Engineer: The surface in question is a helical face of a RelE-family toxin from Bacteroidales, together with the loops beside it. RelE toxins are one half of bacterial toxin-antitoxin pairs. The binder is an antibody Fv, a heavy-chain and a light-chain variable domain. Residues are numbered straight along each chain as shown.

Target toxin: MNYSITTSSYFDVAAKKLAKKYPSFKDDLVNFGKSLLENPKQGTELAPGIRKIRMAIKSKGKGKSGGARVITYNFITHEMDGEIVLLLIYDKEDASTAKVNVLKEIIKEEGYPIQ

Starting antibody, the first incumbent: VH: EVQLQESGPSLVKPSQTLSLTCSVTGDSVTSGFWSWIRKFPGNKLEYMGYISYDGSTYYHPSLKSRISITRDTSKNQYYLQLNSVTTEDTATYYCASSGQRVWGAGTTVTVSS VL: DIVLTQSPATLSVTPGDSVSLSCRASQSVGLLLHWYQQKSHESPRLLIKYADILESGIPSRFSGSGSGTDFTLSINSVETEDFGMYFCQQLQQQPYTFGGGTKLEIK

Folding the sequences together gives this model.
Amino acid sequence: MNYSITTSSYFDVAAKKLAKKYPSFKDDLVNFGKSLLENPKQGTELAPGIRKIRMAIKSKGKGKSGGARVITYNFITHEMDGEIVLLLIYDKEDASTAKVNVLKEIIKEEGYPIQ
Amino acid sequence: EVQLQESGPSLVKPSQTLSLTCSVTGDSVTSGFWSWIRKFPGNKLEYMGYISYDGSTYYHPSLKSRISITRDTSKNQYYLQLNSVTTEDTATYYCASSGQRVWGAGTTVTVSS
Amino acid sequence: DIVLTQSPATLSVTPGDSVSLSCRASQSVGLLLHWYQQKSHESPRLLIKYADILESGIPSRFSGSGSGTDFTLSINSVETEDFGMYFCQQLQQQPYTFGGGTKLEIK
């Protein structure tokens, strides 16, 4: 299974803000992306294809549990190919997880297929 | 280009059922989320609920005992039914597409004896 | 429910002025906040999605900023067609709630 990683418009805005707040963030995100490609099914499954994954922010100093949360959406694009969307990211201290139906609405509004 | 148009009565008596139709063009009611929103006198907006692409619904908790949102996929329409109305249900009613990107023109409904 | 408080309730300006409209949430909504414009006798129009992404077809004089609980809609050099009501809406949790609105009017 060959996965590629893409980002939603929400994720891009949120990531830019976190990168300004935390000096390590860009490197942390690169390492997170590598981990995600090695294990696409990590974290907690909230609904089919929708997962919540902990990401450490090294300059925050609180490990994975005290870092960021990334919501991902995985879907198949072709027989052996898939896409992992980084749908949302938030600092654990700034927000809680949106409800599954809200996440599905975001997926649809961003133009991704619903499984 | 997605367009939505509300239709239905402009006057409903207390205790009756308010029934509205949203006609959708440029997209399918089986693709996305289709909502009803109302605006009270005094500019207060309330999100009433939706019907999703697969027919599942969400209703505002304060309306849950009286509201029904349904669809007819062959007509590409979806509907609002609000039972047991009172004068407090007087509002302009809008239908809207996913993310409230596109709104209908709105229809004003007065509940009065 | 998440309460959105918009201020000021009314903002009187001359065309060409730059203005900022505030929306404050009773709890964090992250970036899940939209801004709408509603002119007299029209339906609402989406201006800004996810706090700061300009909707297609909306003039670049509109911009959004903020996250969490404090959000701002900015209009750089107000034009005569900009007068009307402005609403924020949170989509962090159901029920989705709207602010009470800011009326932008000519001075």
């Amino acid at each position: 299974m060959n996965y590629s990683i893409t980002t939603s418009s929400y994720f891009d805005v949120a990531a830019k803000k976190l990168a300004k707040k935390y000096p390590s963030f860009k490197d942390d995100l690169v390492n997170f992306g590598k981990s995600l490609l090695e294990n696409p099914k990590q974290g907690t499954e909230l609904a089919p294809g929708i997962r919540k994954i902990r990401m450490a922010i090294k300059s925050k100093g609180k490990g994975k549990s005290g870092g960021a949360r990334v919501i991902t959406y995985n879907f198949i694009t072709h027989e052996m190919d898939g896409e992992i969307v980084l749908l949302l990211i938030y600092d654990k201290e700034d927000a809680s997880t949106a409800k599954v139906n809200v996440l599905k609405e975001i997926i649809k509004e961003e133009g991704y297929p619903i499984q | 280009e997605v367009q939505l148009q509300e239709s239905g009565p402009s006057l409903v008596k207390p205790s009756q059922t308010l029934s509205l139709t949203c006609s959708v063009t440029g997209d399918s009611v089986t693709s996305g989320f289709w909502s009803w929103i109302r605006k009270f006198p005094g500019n207060k907006l309330e999100y009433m609920g939706y019907i999703s692409y697969d027919g599942s619904t969400y209703y505002h908790p304060s309306l849950k005992s009286r509201i029904s949102i349904t669809r007819d996929t062959s007509k590409n329409q979806y509907y609002l039914q609000l039972n047991s109305v009172t004068t407090e249900d007087t509002a302009t009613y809008y239908c809207a597409s996913s993310g409230q990107r596109v709104w209908g023109a709105g229809t004003t409904v007065t509940v009065s004896s | 429910d998440i309460v959105l408080t918009q201020s000021p309730a009314t903002l009187s300006v001359t065309p060409g002025d730059s203005v900022s409209l505030s929306c404050r949430a009773s709890q964090s909504v992250g970036l899940l906040l939209h801004w709408y414009q509603q002119k007299s006798h029209e339906s609402p129009r989406l201006l800004i999605k996810y706090a700061d992404i300009l909707e297609s077809g909306i003039p670049s004089r509109f911009s959004g900023s903020g996250s969490g609980t404090d959000f701002t809609l900015s209009i750089n050099s107000v034009e005569t067609e900009d007068f009307g009501m402005y609403f924020c809406q949170q989509l962090q949790q159901q029920p989705y709630t709207f602010g009470g609105g800011t009326k932008l009017e000519i001075k």

Analyst: Every structure and every outcome we discuss is computed; nothing here has been measured. In the starting model, the light chain covers target Tyr10, Val13, Ala14 and Lys17 on one helix and reaches the loop at Asp94 to Ser96. The heavy chain lies mainly over Lys104, Glu105, Lys108 and Glu109 on another helix.

Engineer: Take the first candidate, light-chain phenylalanine in place of Leu31. How does it affect complex formation?

Analyst: Complex formation is predicted to be strongly disfavoured, so the incumbent stays. Leu31, in the first light-chain loop, packs against target Tyr10, Val13, Ala14 and Lys17, and its backbone hydrogen-bonds to Tyr10. With phenylalanine, the model no longer places the residue with confidence. The larger ring may simply suit this spot less well.

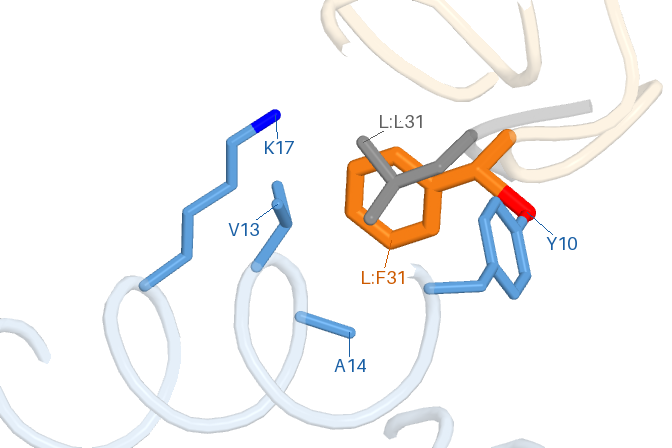
Light-chain phenylalanine in place of Leu31 near target Tyr10, Val13, Ala14 and Lys17, with the old side chain gray, the new one orange and the target residues blue. These views use one predicted model apiece and draw its polar contacts as dashes; a bond that most other predictions lack is treated as absent in the text.

Engineer: Next, heavy-chain threonine in place of Ser98. Does it affect how the antibody binds?

Analyst: It seems to: binding is predicted to improve, and this candidate becomes the incumbent. Ser98, in the third heavy-chain loop, only grazes target Glu109. Threonine packs against both Lys108 and Glu109, probably because its extra methyl group gives it more surface to offer.

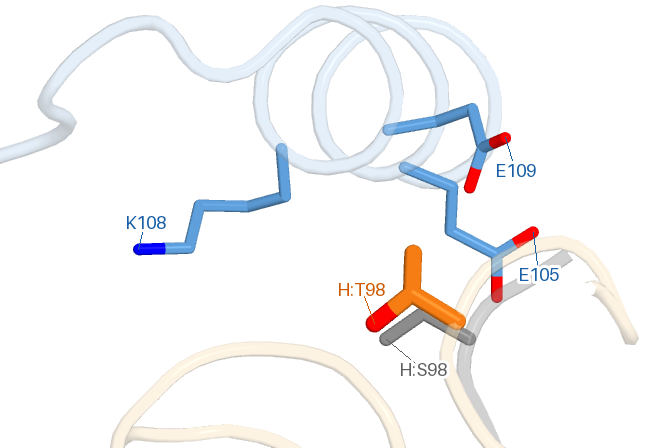
Heavy-chain threonine in place of Ser98, shown with target Glu105, Lys108 and Glu109.

Engineer: On that background, light-chain phenylalanine in place of Gln92. Is it an upgrade?

Analyst: Yes, a predicted upgrade, and it is carried forward. Gln92, in the third light-chain loop, has only slight contact with target Ser96, Thr97, Ala98 and Val102. Phenylalanine packs firmly on Ser96 and Ala98. A likely reason is that a large nonpolar ring covers this loop better than a polar amide.

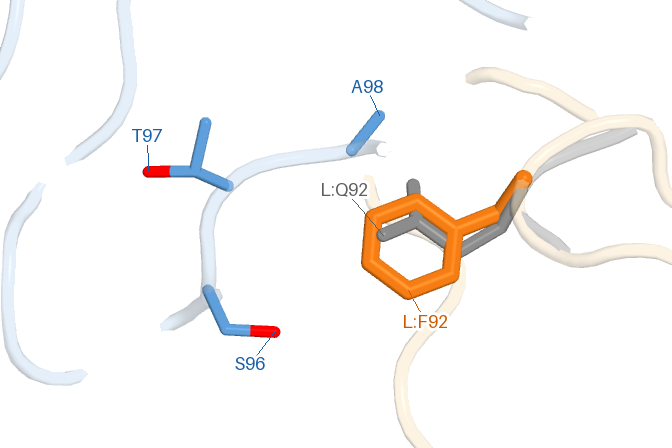
Light-chain phenylalanine in place of Gln92, shown with target Ser96, Thr97 and Ala98.

Engineer: Now two light-chain swaps together: leucine in place of Gly30 and glutamate in place of Asp52. What happens to affinity?

Analyst: Predicted affinity rises, and the pair joins the incumbent. Gly30 has little contact beyond a touch on target Tyr10, whereas Leu30 packs on Tyr90, Asp94 and Ala95. Residue 52 keeps its packing on Val13, and as glutamate it also forms a salt bridge with Lys17. Phe92 gives up its packing on Ser96. Both swaps add plausible contacts, but the gain can't be divided between them.

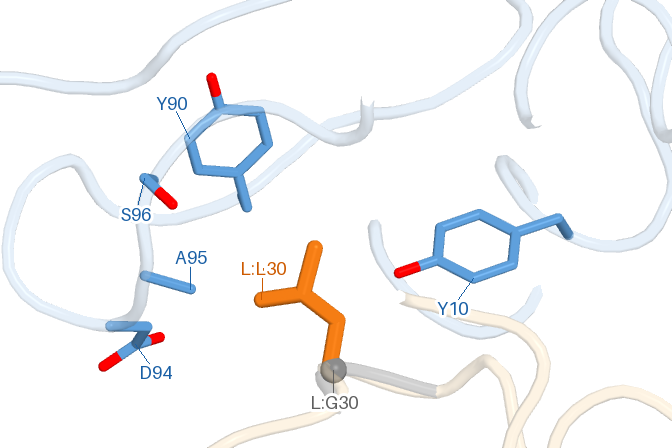
Light-chain leucine in place of Gly30, shown with target Tyr10, Tyr90, Asp94, Ala95 and Ser96.

Engineer: Light-chain lysine in place of Tyr50. Does binding drop?

Analyst: Yes, it is predicted to drop, and the incumbent stays. Tyr50, in the second light-chain loop, packs on target Tyr10 and Glu110 and hydrogen-bonds with Glu109 and Glu110. Lysine answers both glutamates with salt bridges and still packs on Tyr10, but Leu31 loses its backbone hydrogen bond to Tyr10. Opposite charge alone apparently doesn't replace what the aromatic ring provides.

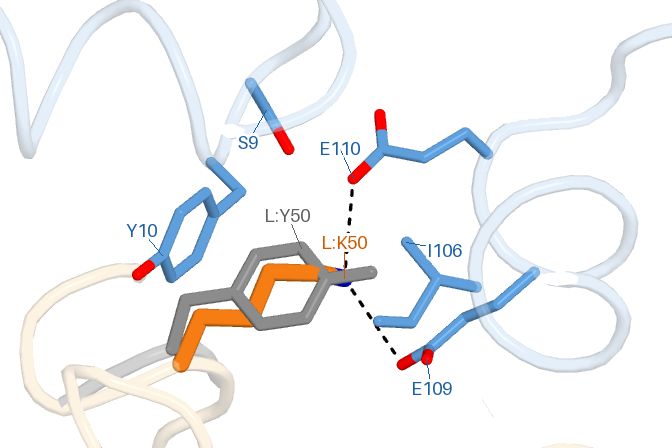
Light-chain lysine in place of Tyr50, shown with target Ser9, Tyr10, Ile106, Glu109 and Glu110.

Engineer: Back to light-chain position 31, this time with histidine in place of Leu31. Is it correct to say it outperforms the incumbent?

Analyst: Incorrect; it is predicted to underperform, so it isn't adopted. Histidine keeps the backbone hydrogen bond to target Tyr10 and the packing on Tyr10, Val13, Ala14 and Lys17. The one listed loss is elsewhere, where light-chain Ser67 stops packing on Lys17. The contacts don't really explain the result.

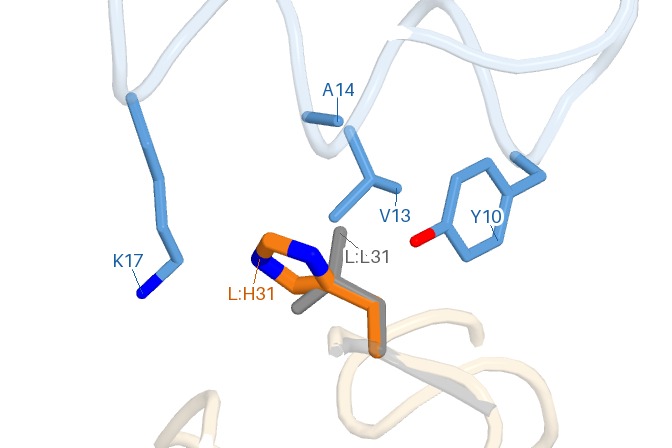
Light-chain histidine in place of Leu31, shown with target Tyr10, Val13, Ala14 and Lys17.

Engineer: Heavy-chain leucine in place of Phe33. What does that do to complex formation?

Analyst: Complex formation is predicted to be disfavoured, and the incumbent holds. Phe33, in the first heavy-chain loop, packs across target Lys104, Glu105 and Lys108, while leucine keeps only Lys108. The smaller side chain probably covers less of the helix. On the light chain, Phe92 gains packing on Thr97 and Leu30 loses Asp94.

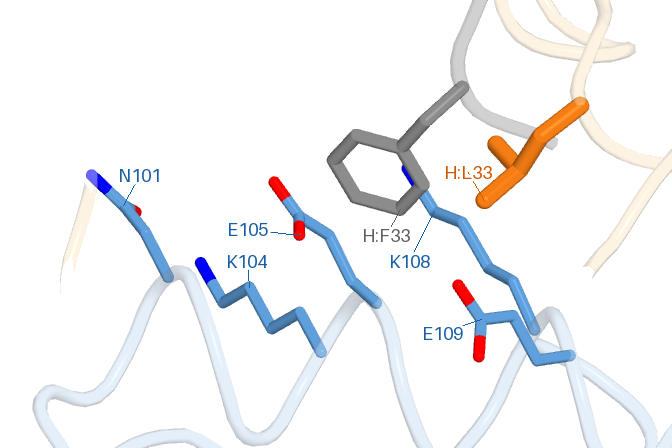
Heavy-chain leucine in place of Phe33, shown with target Asn101, Lys104, Glu105, Lys108 and Glu109.

Engineer: Light-chain valine in place of Phe92. Does it affect binding?

Analyst: It doesn't appear to: the prediction is about level, and the incumbent is kept. Phe92 packs on target Ala98, whereas valine only brushes Ala98 and Val102. Ser28 also loses its hydrogen bond to the backbone of Asp94, and Leu30 loses Ala95. Those losses would suggest a weaker candidate, so the contacts don't account for the tie.

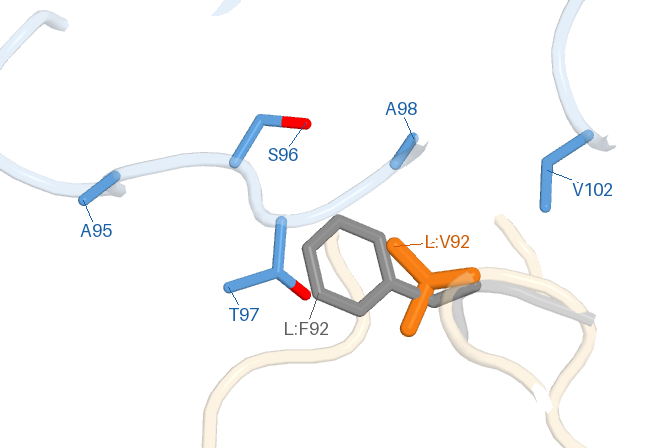
Light-chain valine in place of Phe92, shown with target Ala95, Ser96, Thr97, Ala98 and Val102.

Engineer: Two light-chain swaps: aspartate in place of Ser28 and valine in place of Leu31. Is the pair an upgrade?

Analyst: No, it is a large predicted downgrade, and the incumbent stays. Ser28's hydrogen bond to the backbone of target Asp94 gives way to packing on Ala95. Val31 loses the backbone hydrogen bond to Tyr10 and the contact with Ala14, and Leu30 loses Asp94. Placing a negative charge near Asp94 may hurt, but the two swaps can't be separated.

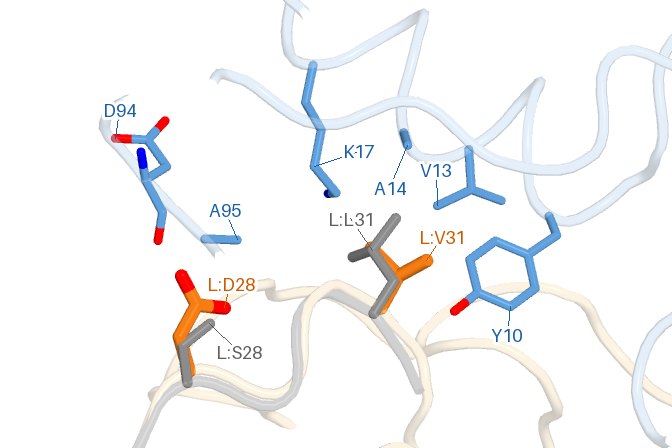
Light-chain valine in place of Leu31 and aspartate in place of Ser28, shown with target Tyr10, Val13, Ala14, Lys17, Asp94 and Ala95.

Engineer: Another light-chain pair: tyrosine in place of Leu31 and phenylalanine in place of Tyr96. How does affinity change?

Analyst: Predicted affinity falls a long way, and the incumbent is unchanged. Tyr31 keeps target Tyr10 and Ala14 but loses Val13, Lys17 and the backbone hydrogen bond. Phe96 still packs on Val102 and Glu105 but, lacking a hydroxyl, can't keep the hydrogen bond to Glu105. Some contacts appear elsewhere, including one from heavy-chain Tyr50 to Asn101, and others vanish. Neither swap can be blamed alone.

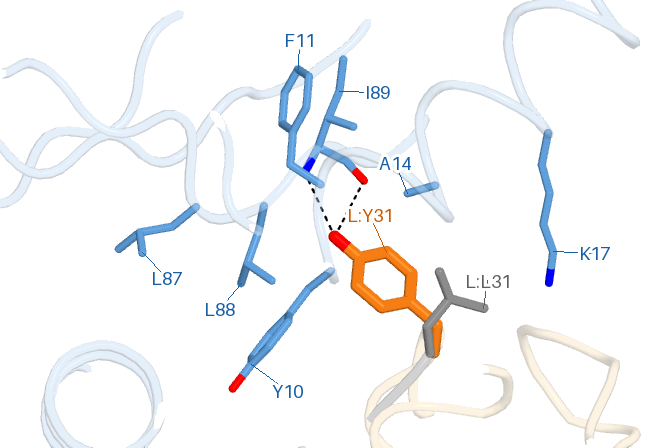
Light-chain tyrosine in place of Leu31, shown with target Tyr10, Phe11, Ala14, Lys17, Leu87, Leu88 and Ile89.

Engineer: Light-chain arginine in place of Leu30. Does binding drop?

Analyst: Yes, the predicted drop is large, and the incumbent remains. Leu30 packs on target Tyr90, Asp94 and Ala95. Arg30 instead forms a salt bridge with Glu83, in a model where the antibody sits differently on the toxin. The charged side chain seems a poor substitute for leucine's nonpolar packing.

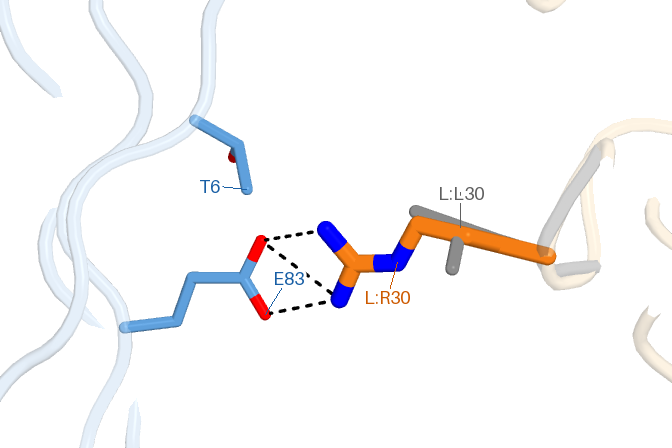
Light-chain arginine in place of Leu30, with the old binder laid onto the new pose and target Thr6 and Glu83 drawn.

Engineer: One swap on each chain: heavy-chain leucine in place of Ser31 and light-chain arginine in place of His34. Does this candidate outperform the incumbent?

Analyst: Incorrect; predicted performance is on par, so the incumbent isn't replaced. Heavy-chain residue 31 barely meets target Lys108 either way. His34's hydrogen bond to Glu109 becomes a salt bridge from arginine, and light-chain Tyr50 gains packing on Ser9. Those apparent gains bring no predicted benefit overall.

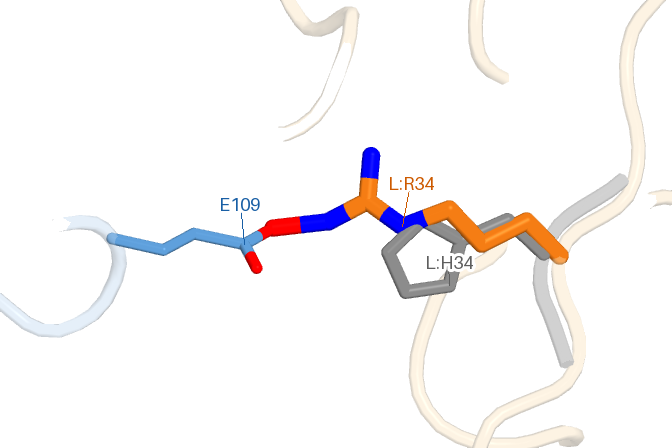
Light-chain arginine in place of His34, shown with target Glu109.

Engineer: Two light-chain swaps: glycine in place of Leu30 and lysine in place of Phe92. What is the effect on complex formation?

Analyst: Complex formation is predicted to be strongly disfavoured, and the incumbent stays. Gly30 has no steady contact with the target, Lys92 only skims Ser9, and the pose shifts. Two nonpolar side chains are gone at once, which may matter, though their shares are unknown.

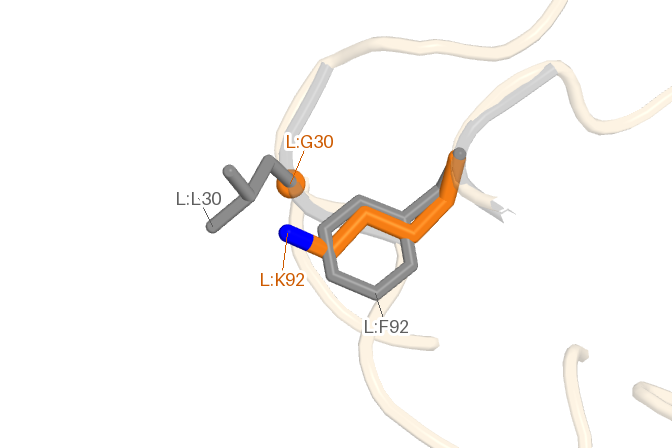
Light-chain glycine in place of Leu30 and lysine in place of Phe92, with the old binder laid onto the new pose and no target residue close enough to be drawn.

Engineer: Heavy-chain glutamate in place of Tyr53, with light-chain tyrosine in place of Leu32. Does the pair affect binding?

Analyst: It seems to: binding is predicted to weaken greatly, and the incumbent is kept. Tyr53 packs on target Ile114, which glutamate hardly meets, as expected for a charged group beside a nonpolar one. Tyr32 keeps Tyr10 and Ile106 and adds Leu88, Ala98 and Val102. Meanwhile, heavy-chain Phe33 loses Lys108 and Tyr50 loses Glu105. More contact at position 32 doesn't rescue the pair, and the cause can't be assigned.

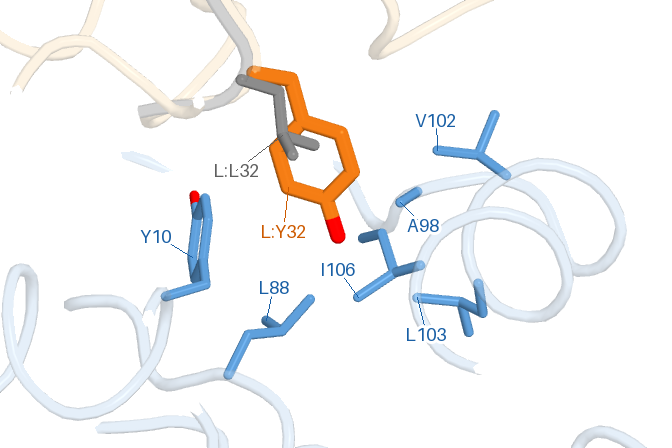
Light-chain tyrosine in place of Leu32, shown with target Tyr10, Leu88, Ala98, Val102, Leu103 and Ile106.

Engineer: Light-chain aspartate in place of Leu30, together with lysine in place of Tyr50. Is it an upgrade?

Analyst: No, it is a large predicted downgrade, and the incumbent stands. Asp30 makes no steady contact, and Lys50 packs on target Gly111 and Tyr112 in a different pose. Lysine at 50 was already predicted to be worse alone; how much aspartate adds is unclear.

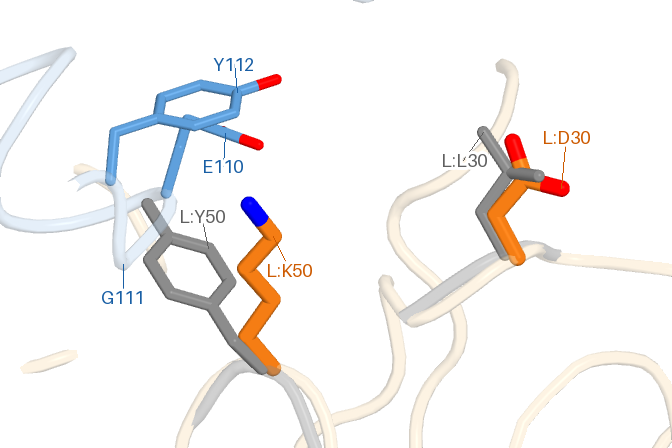
Light-chain lysine in place of Tyr50 and aspartate in place of Leu30, with the old binder laid onto the new pose and target Glu110, Gly111 and Tyr112 drawn.

Engineer: Where does that leave the design?

Analyst: The overall best carries heavy-chain Thr98 and light-chain Leu30, Glu52 and Phe92. It is predicted to bind far better than the start.

Final antibody: VH: EVQLQESGPSLVKPSQTLSLTCSVTGDSVTSGFWSWIRKFPGNKLEYMGYISYDGSTYYHPSLKSRISITRDTSKNQYYLQLNSVTTEDTATYYCASTGQRVWGAGTTVTVSS VL: DIVLTQSPATLSVTPGDSVSLSCRASQSVLLLLHWYQQKSHESPRLLIKYAEILESGIPSRFSGSGSGTDFTLSINSVETEDFGMYFCQQLFQQPYTFGGGTKLEIK

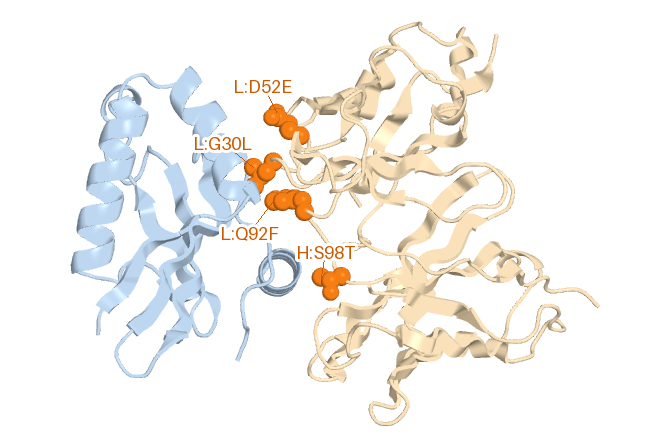
The whole final complex, with the target pale blue, the binder pale orange and the side chains that differ from the start as orange spheres.

Engineer: What does this target want from a binder?

Analyst: The predictions favor leucine at light-chain 31, against target Tyr10, Val13, Ala14 and Lys17. Phenylalanine and histidine each fare worse there alone, as do valine and tyrosine within pairs. Light-chain 30 favors a nonpolar side chain near Tyr90, Asp94 and Ala95; arginine fails alone, and glycine and aspartate fail in pairs. Light-chain 92 favors a nonpolar residue by Ala98, with phenylalanine and valine about equal.

Aromatic side chains suit light-chain 50, near Tyr10 and the glutamates at 109 and 110, and heavy-chain 33, over Lys104, Glu105 and Lys108. Threonine is preferred to serine at heavy-chain 98. Glutamate at light-chain 52 looks sensible opposite Lys17, but it was only tested alongside Leu30. Heavy-chain 31 and light-chain 34 tolerate their joint change.

The main thing to avoid is trading nonpolar or aromatic packing for charge, even when a new salt bridge looks attractive. Heavy-chain 53 and light-chain 28, 32 and 96 changed only in losing pairs, so keeping the original residues there is the cautious choice, not a proven need.